# Reading a nanobody interface on a PUA-like domain, mutation by mutation

The surface at stake here has two neighbouring parts. One is a loop region rich in acids: D20, T23, T24, W25, D26 and G27, with K11 and Y12 alongside. The other is a patch made of G67, T68, D69, P70 and D71, flanked by I77 and R79. The target is a predicted RNA-binding protein from Acidobacteriota that contains a PUA-like domain, a fold often found in proteins that handle RNA.

The binder is a nanobody. Its CDR3 covers most of the acidic loop region, where R99 and R108 form salt bridges with D26, I103 sits against Y12 and W25, and N110 hydrogen-bonds to D20. CDR2 covers the second patch, largely through Y57, while E33 in CDR1 pairs with R79. Residues are numbered sequentially along each chain, not by an antibody scheme.

Nothing here was tested at the bench: the structures and the effects on binding are all model predictions.

Target sequence: MPYLLKSEPDKYSYDDLLRDGETTWDGIKNNQALIYLRNMKKGEKLVIYHSNVGKAAIGTASVVSNGTDPDDPKTPIVRIKPGKRLKREKTLDDLRNSPLFTDSLLFRQFRLSVVPITDEQYDWLVHG

Starting binder, the first reference: QVQLAESGGGLVQAGGSLRLSCAASGRTEELREMGWFRQAPGKERDFVAGILWRSSYTYYADSVKGRFTITRDNYKNTLYLQMDSLKPEDTAVYYCKGRKGSIPESGRGNVWGQGTLVTVSS

## S106P

S106 is a CDR3 residue that only grazes the target's K11. The mutation swaps this small polar side chain for a rigid proline. Does S106P render the binder less effective at binding the target?

Yes, less effective, according to the prediction, so the reference stays as it is. P106 still makes only glancing contact, now with both K11 and Y12. Those contacts don't explain the drop.

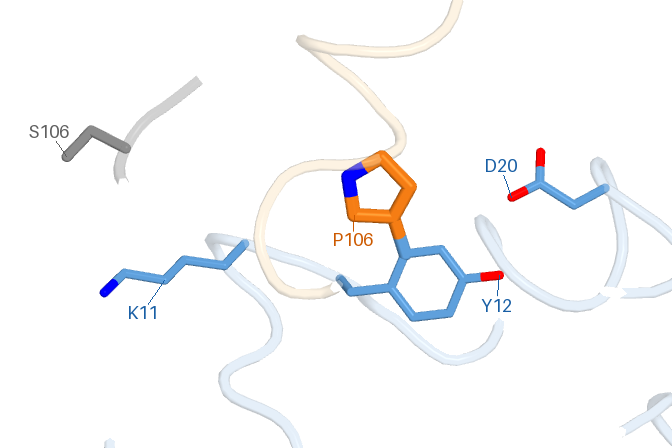
S106P, with the old binder laid onto the new pose, near target residues K11, Y12 and D20; the old side chain is gray, the new one orange and the target blue. Dashes in these pictures mark polar contacts in a single prediction; the discussion ignores those that don't recur across predictions.

## P104Q

Two positions earlier in CDR3, P104 rests against G27 of the target, and its backbone hydrogen-bonds to K11. Suppose P104Q were introduced into the binder. What would happen to its binding?

It would likely improve, the model says, and P104Q is carried forward into the reference. Q104 keeps its place against G27 but loses the backbone hydrogen bond to K11. Nearby, the binder's R108 gives up its bonds to T23 and T24 and instead reaches the backbone of K11 and forms a salt bridge with D16. F47 also comes to rest on R79. With contacts both won and lost, the likeliest reason is a modest one: a polar, less rigid residue may suit this spot better than proline.

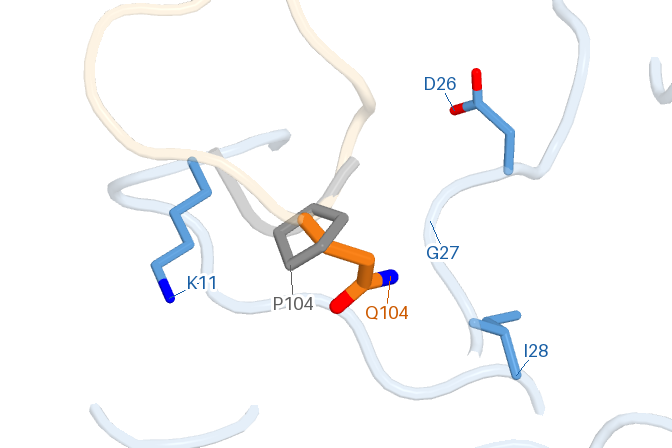
P104Q beside target residues K11, D26, G27 and I28.

## S102T

S102, also in CDR3, lies against the target's D26. Threonine keeps the hydroxyl and adds a methyl group. Is binding better after S102T, or not?

Not better; the predicted binding is about unchanged, and the reference stays. T102 touches G27 as well as D26, but R108 loses its links to K11 and D16. The small gain in contact may simply be offset by that loss.

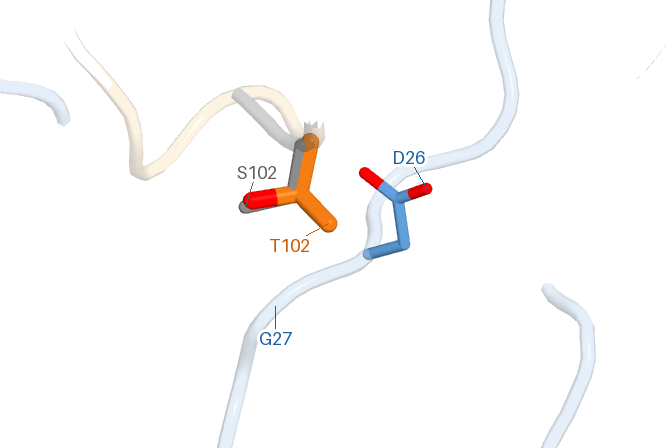
S102T beside target residues D26 and G27.

## R99Y

R99 in CDR3 forms a salt bridge with the target's D26. Tyrosine is large and can hydrogen-bond, but it has no positive charge. Is R99Y deleterious to binding of the target?

Yes, deleterious by prediction, and the mutation is dropped. Y99 merely brushes E22, and the salt bridge is gone. R108 also loses its contacts with K11 and D16. The probable reason is charge: an acid on the target has lost its basic partner.

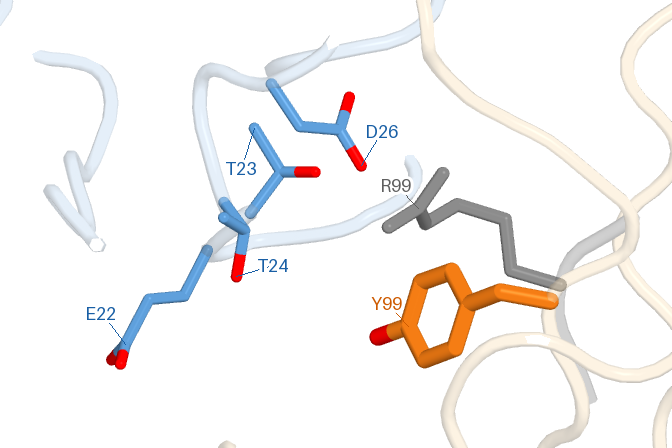
R99Y beside target residues E22, T23, T24 and D26.

## R54H

R54 sits in CDR2 but has no lasting contact with the target in the reference. Is the R54H variant worth synthesizing if the goal is tighter binding?

Probably not; modelled binding looks about the same, so the reference is kept. H54 comes just within reach of D71, and the binder's L52 now lies against D69. A side chain that does little at the interface can plausibly be exchanged at little cost.

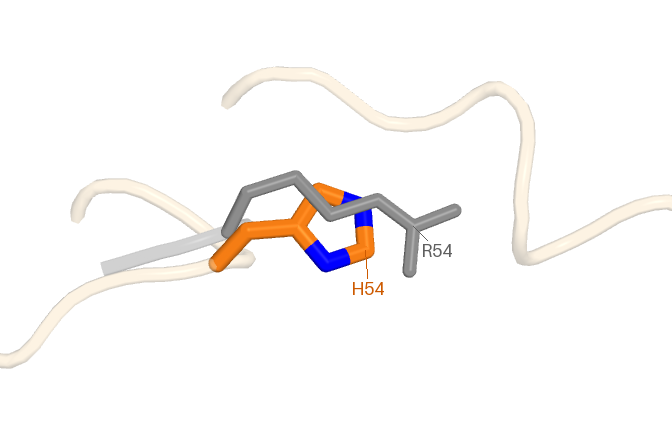
R54H in CDR2, with no target residue close enough to be drawn.

## S56G, E105D and R108Y

This variant carries three mutations at once. S56 in CDR2 lightly touches D71, and E105 in CDR3 lightly touches K11. R108, also in CDR3, does far more: it hydrogen-bonds to the backbone of K11, lies against K11 and Y12, and forms a salt bridge with D16. Is binding to the target preserved, improved, or reduced following S56G, E105D and R108Y?

Reduced, in the model's estimate, and none of the three is kept. G56 makes no lasting contact, and D105 touches K11 as lightly as E105 did. Y108 stays against Y12 and gains a hydrogen bond to D20, but the salt bridge with D16 is lost. That lost charge pair may contribute, though the variant can't show which mutation is responsible.

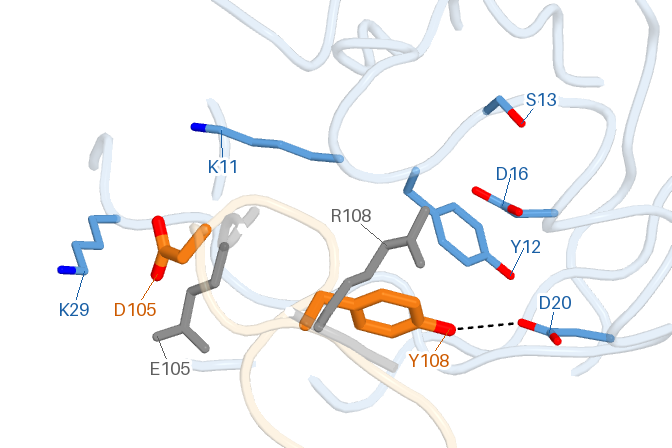
R108Y and E105D beside target residues K11, Y12, S13, D16, D20 and K29.

## R99H

Position 99 comes up again, with R99 still paired to the target's D26. Histidine is also a basic residue, but it is shorter and mostly uncharged at neutral pH. Does R99H render the binder less effective at binding the target?

Yes, it is predicted to be less effective, and R99 stays in the reference. H99 only skims D26, with no salt bridge. New contacts appear elsewhere, from L52 to D69 and from the binder's W112 to D20, yet they don't rescue the prediction. As with tyrosine, the likely problem is the loss of a full positive charge facing D26.

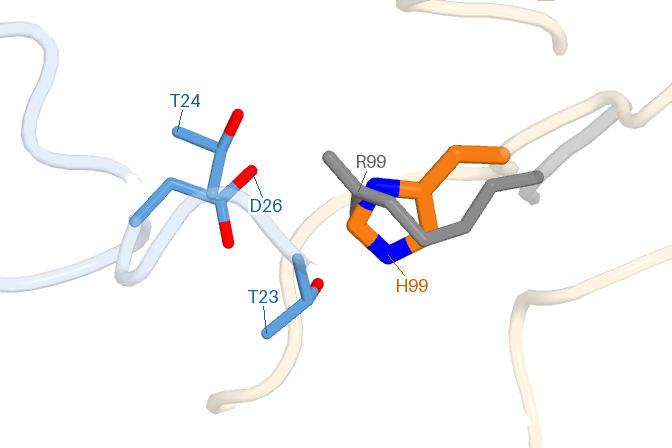
R99H beside target residues T23, T24 and D26.

## I103F

I103 is a greasy CDR3 residue lying against the target's Y12 and W25, while its backbone hydrogen-bonds to D26. Phenylalanine is greasy too, but bulkier and aromatic. Suppose I103F were introduced into the binder. What would happen to its binding?

It would probably weaken, and by a large margin in the prediction, so the reference keeps I103. F103 still lies against Y12 and W25, but its backbone bond to D26 is gone, as is R108's salt bridge with D16. Q104 gains a backbone bond to K11. Since the greasy contacts survive, the larger ring may be fitting only at the expense of the loop's other bonds.

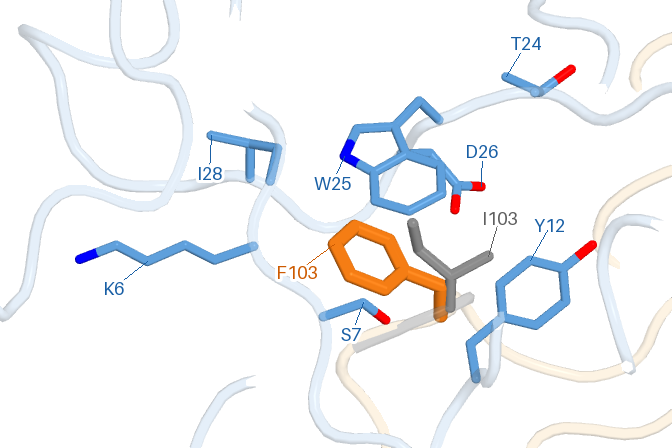
I103F beside target residues K6, S7, Y12, T24, W25, D26 and I28.

## S106E

The reference still has S106, grazing the target's K11. Glutamate would place a negative charge near that lysine, which looks attractive on paper. Is binding better after S106E, or not?

Not. It's worse, by prediction, and the mutation is discarded. E106 touches K11 no more firmly than the serine did, and no salt bridge forms. The hoped-for charge pairing never appears, but the contacts don't say why binding should fall.

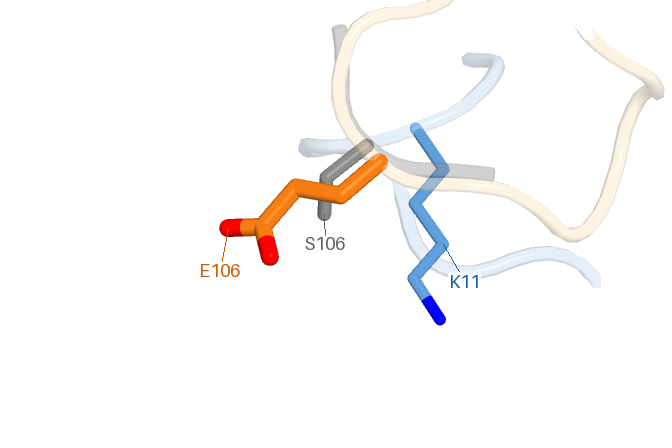
S106E beside target residue K11.

## E105W

E105 is an acidic CDR3 residue that lightly touches the target's K11. Tryptophan removes the charge and adds a large aromatic surface. Is E105W deleterious to binding of the target?

Yes, the model calls it deleterious, and E105 is retained. W105 does find new partners: it lies against G27 and hydrogen-bonds to that residue's backbone. Meanwhile R108 loses its bond to the backbone of K11 and its contact with Y12. Giving up a negative charge close to a lysine, for a much bulkier group, may be part of the cost.

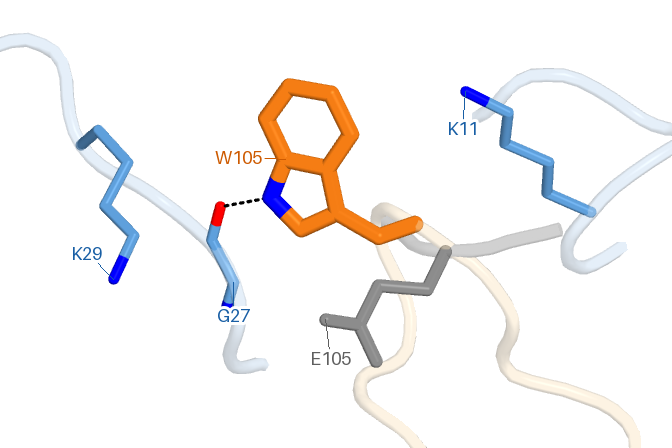
E105W beside target residues K11, G27 and K29.

## R32H, K100Q and S106P

Another triple variant. In the reference, neither R32 in CDR1 nor K100 in CDR3 has a lasting contact with the target, and S106 just grazes K11. S106P was tried alone earlier, when position 104 was still proline; now it is glutamine. Is the R32H, K100Q and S106P variant worth synthesizing if the goal is tighter binding?

Yes, likely worth it: binding is predicted to improve, and all three mutations join the reference. H32 hydrogen-bonds to D26, P106 now rests against K11, and Q100 remains out of contact. Q104 gains a backbone bond to K11. There are losses too, since R108 lets go of K11, Y12 and D16, and E33 ends up near D26, another negative charge. The new bond from H32 may help, but no variant separates the three mutations.

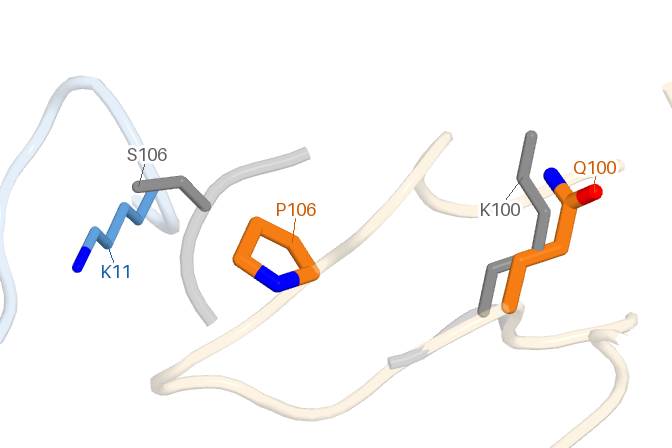
S106P and K100Q beside target residue K11, with the old binder laid onto the new pose.

## S102T, on the updated reference

S102 still lies against the target's D26, but the loop around it has changed since this mutation was first tried. Is binding to the target preserved, improved, or reduced following S102T?

Improved, the prediction says, and T102 enters the reference. It touches both D26 and G27, while Y59 in CDR2 loses its hydrogen bond to R79. T102 made the same contacts the first time without any predicted gain, so they can't be the whole explanation. The altered surroundings probably matter.

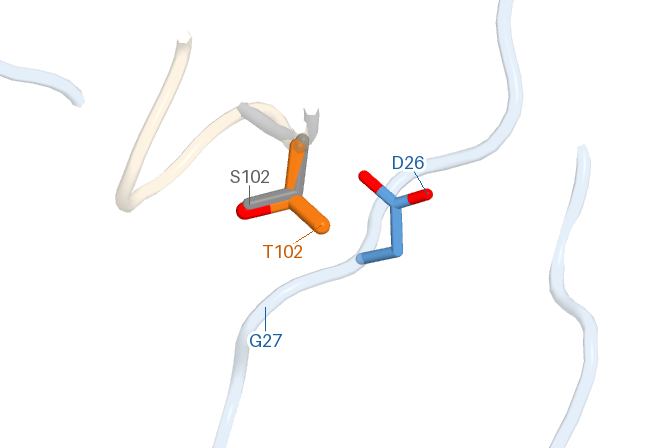
S102T beside target residues D26 and G27.

## N110Y

N110, near the end of CDR3, hydrogen-bonds to the target's D20. Tyrosine is much larger, though it also has a polar group. Does N110Y render the binder less effective at binding the target?

Yes, much less effective in the model, and N110 stays. Y110 loses the bond to D20 and only brushes R19. H32 loses its bond to D26 as well, although Y59 regains one to R79. The bulkier side chain probably can't take over asparagine's role here.

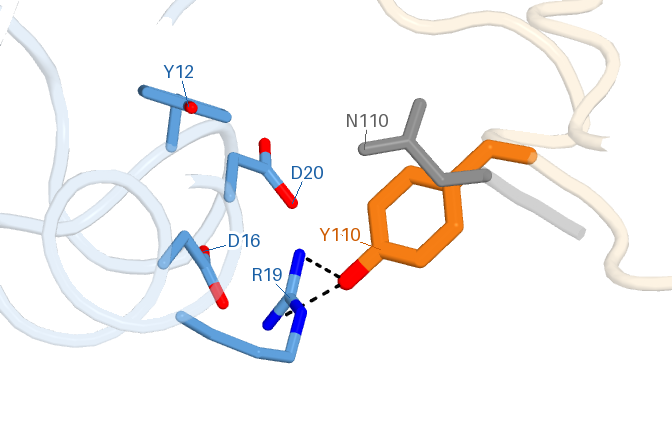
N110Y beside target residues Y12, D16, R19 and D20.

## Y57N

In CDR2, Y57 spreads across the target's G67, T68, D69 and I77. Asparagine is smaller and polar, with no ring. Suppose Y57N were introduced into the binder. What would happen to its binding?

It would probably weaken, by the model's reckoning, so the reference keeps its tyrosine. N57 hydrogen-bonds to the backbone of T68 and lies against P70, but the broad contact is gone. E33 is no longer crowded by D26, yet that relief isn't enough. A single new bond likely can't make up for the lost aromatic surface.

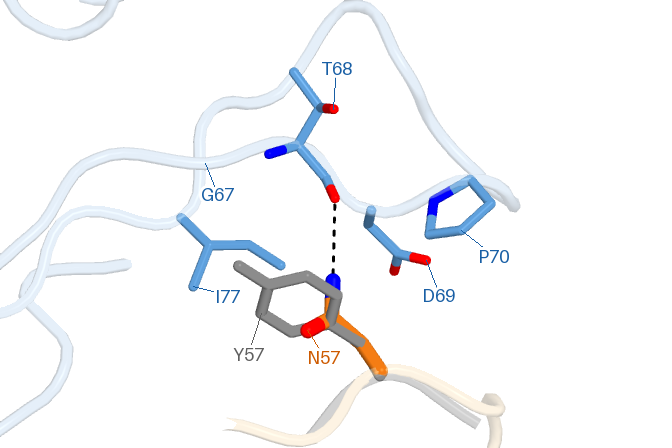
Y57N beside target residues G67, T68, D69, P70 and I77.

## Q104T

Q104 now rests against the target's G27 and I28, and its backbone hydrogen-bonds to K11. Threonine is shorter but still polar. Is binding better after Q104T, or not?

Not better; it is predicted to be about the same, and Q104 remains. T104 loses the backbone bond to K11 and the contact with I28, but its side chain hydrogen-bonds to the backbone of G27. One bond seems to stand in for the other.

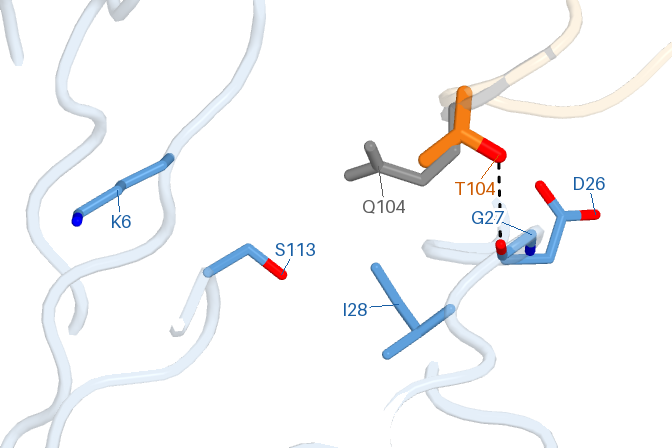
Q104T beside target residues K6, D26, G27, I28 and S113.

## S55W

S55 is a small CDR2 residue that hydrogen-bonds to the target's D69. Tryptophan is the largest side chain available. Is S55W deleterious to binding of the target?

Yes, strongly so in the prediction, and the reference keeps S55. W55 still bonds to D69 and also lies against D69 and D71, while Y59 gains a bond to R79. On contacts alone this looks like a gain, so they don't explain the result. Crowding by such a large group is one possibility.

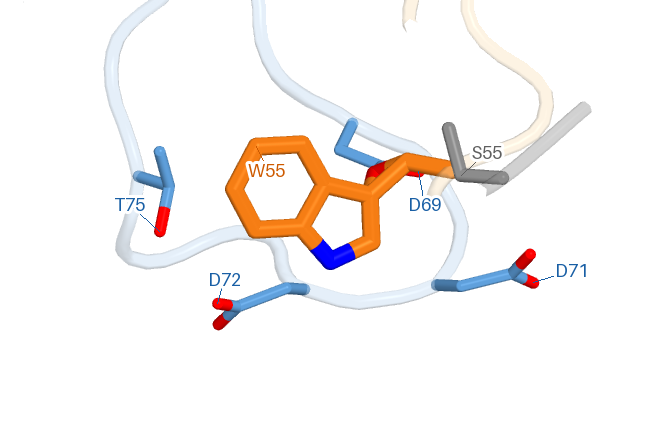
S55W beside target residues D69, D71, D72 and T75.

## Where the design ends up

The best design overall is the reference left standing after S55W. It differs from the starting binder by R32H, K100Q, S102T, P104Q and S106P, and is predicted to bind far better.

Final binder sequence: QVQLAESGGGLVQAGGSLRLSCAASGRTEELHEMGWFRQAPGKERDFVAGILWRSSYTYYADSVKGRFTITRDNYKNTLYLQMDSLKPEDTAVYYCKGRQGTIQEPGRGNVWGQGTLVTVSS

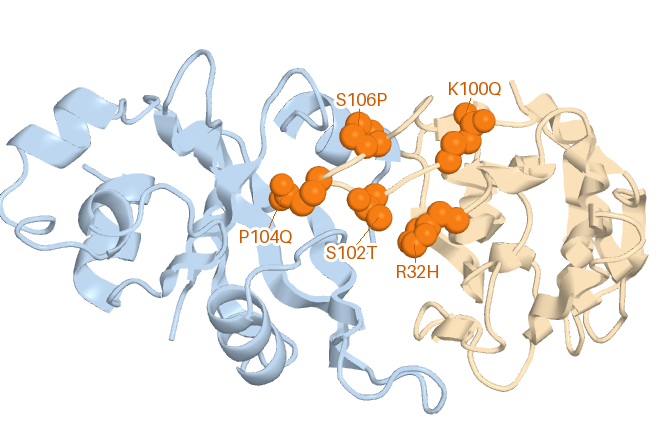
The whole final complex, with the target in pale blue, the binder in pale orange and the side chains that differ from the start as orange spheres.

## What this target wants from a binder

The predictions favor matching the target's acidic loops with specific partners. Position 99 wants arginine facing D26, as both tyrosine and histidine were predicted to be worse. Position 110 wants asparagine, bonded to D20, rather than a bulky tyrosine. Between them, position 103 suits isoleucine, which sits against Y12 and W25 while its backbone holds D26; the larger phenylalanine fared far worse.

On the second patch, position 57 wants a broad aromatic side chain over G67, T68, D69 and I77. Position 55 wants to stay small, with serine bonded to D69. Position 54 is more forgiving.

Near K11 and G27, polar residues at position 104 look preferable to proline, with glutamine and threonine about equal. Threonine at 102 is favored in the final setting, though it made no difference earlier. Proline at 106 was worse alone in the starting binder but part of a better trio later, so its value seems to depend on its neighbours, and the separate shares of H32, Q100 and P106 remain unknown. Glutamate at 105 is a safer choice than tryptophan, and in the final model it pairs with K29.

Other contacts look sensible but were never varied, such as E33 with R79 and T24, and L52 with I77. The role of R108 is unsettled, because the design improved even as that residue lost its listed contacts.

What to avoid is clearer: removing the positive charge opposite D26, stripping the aromatic surface from position 57, and forcing large side chains into positions 55, 103 and 110. More contact is not enough by itself, as S55W and E105W both show in these predictions.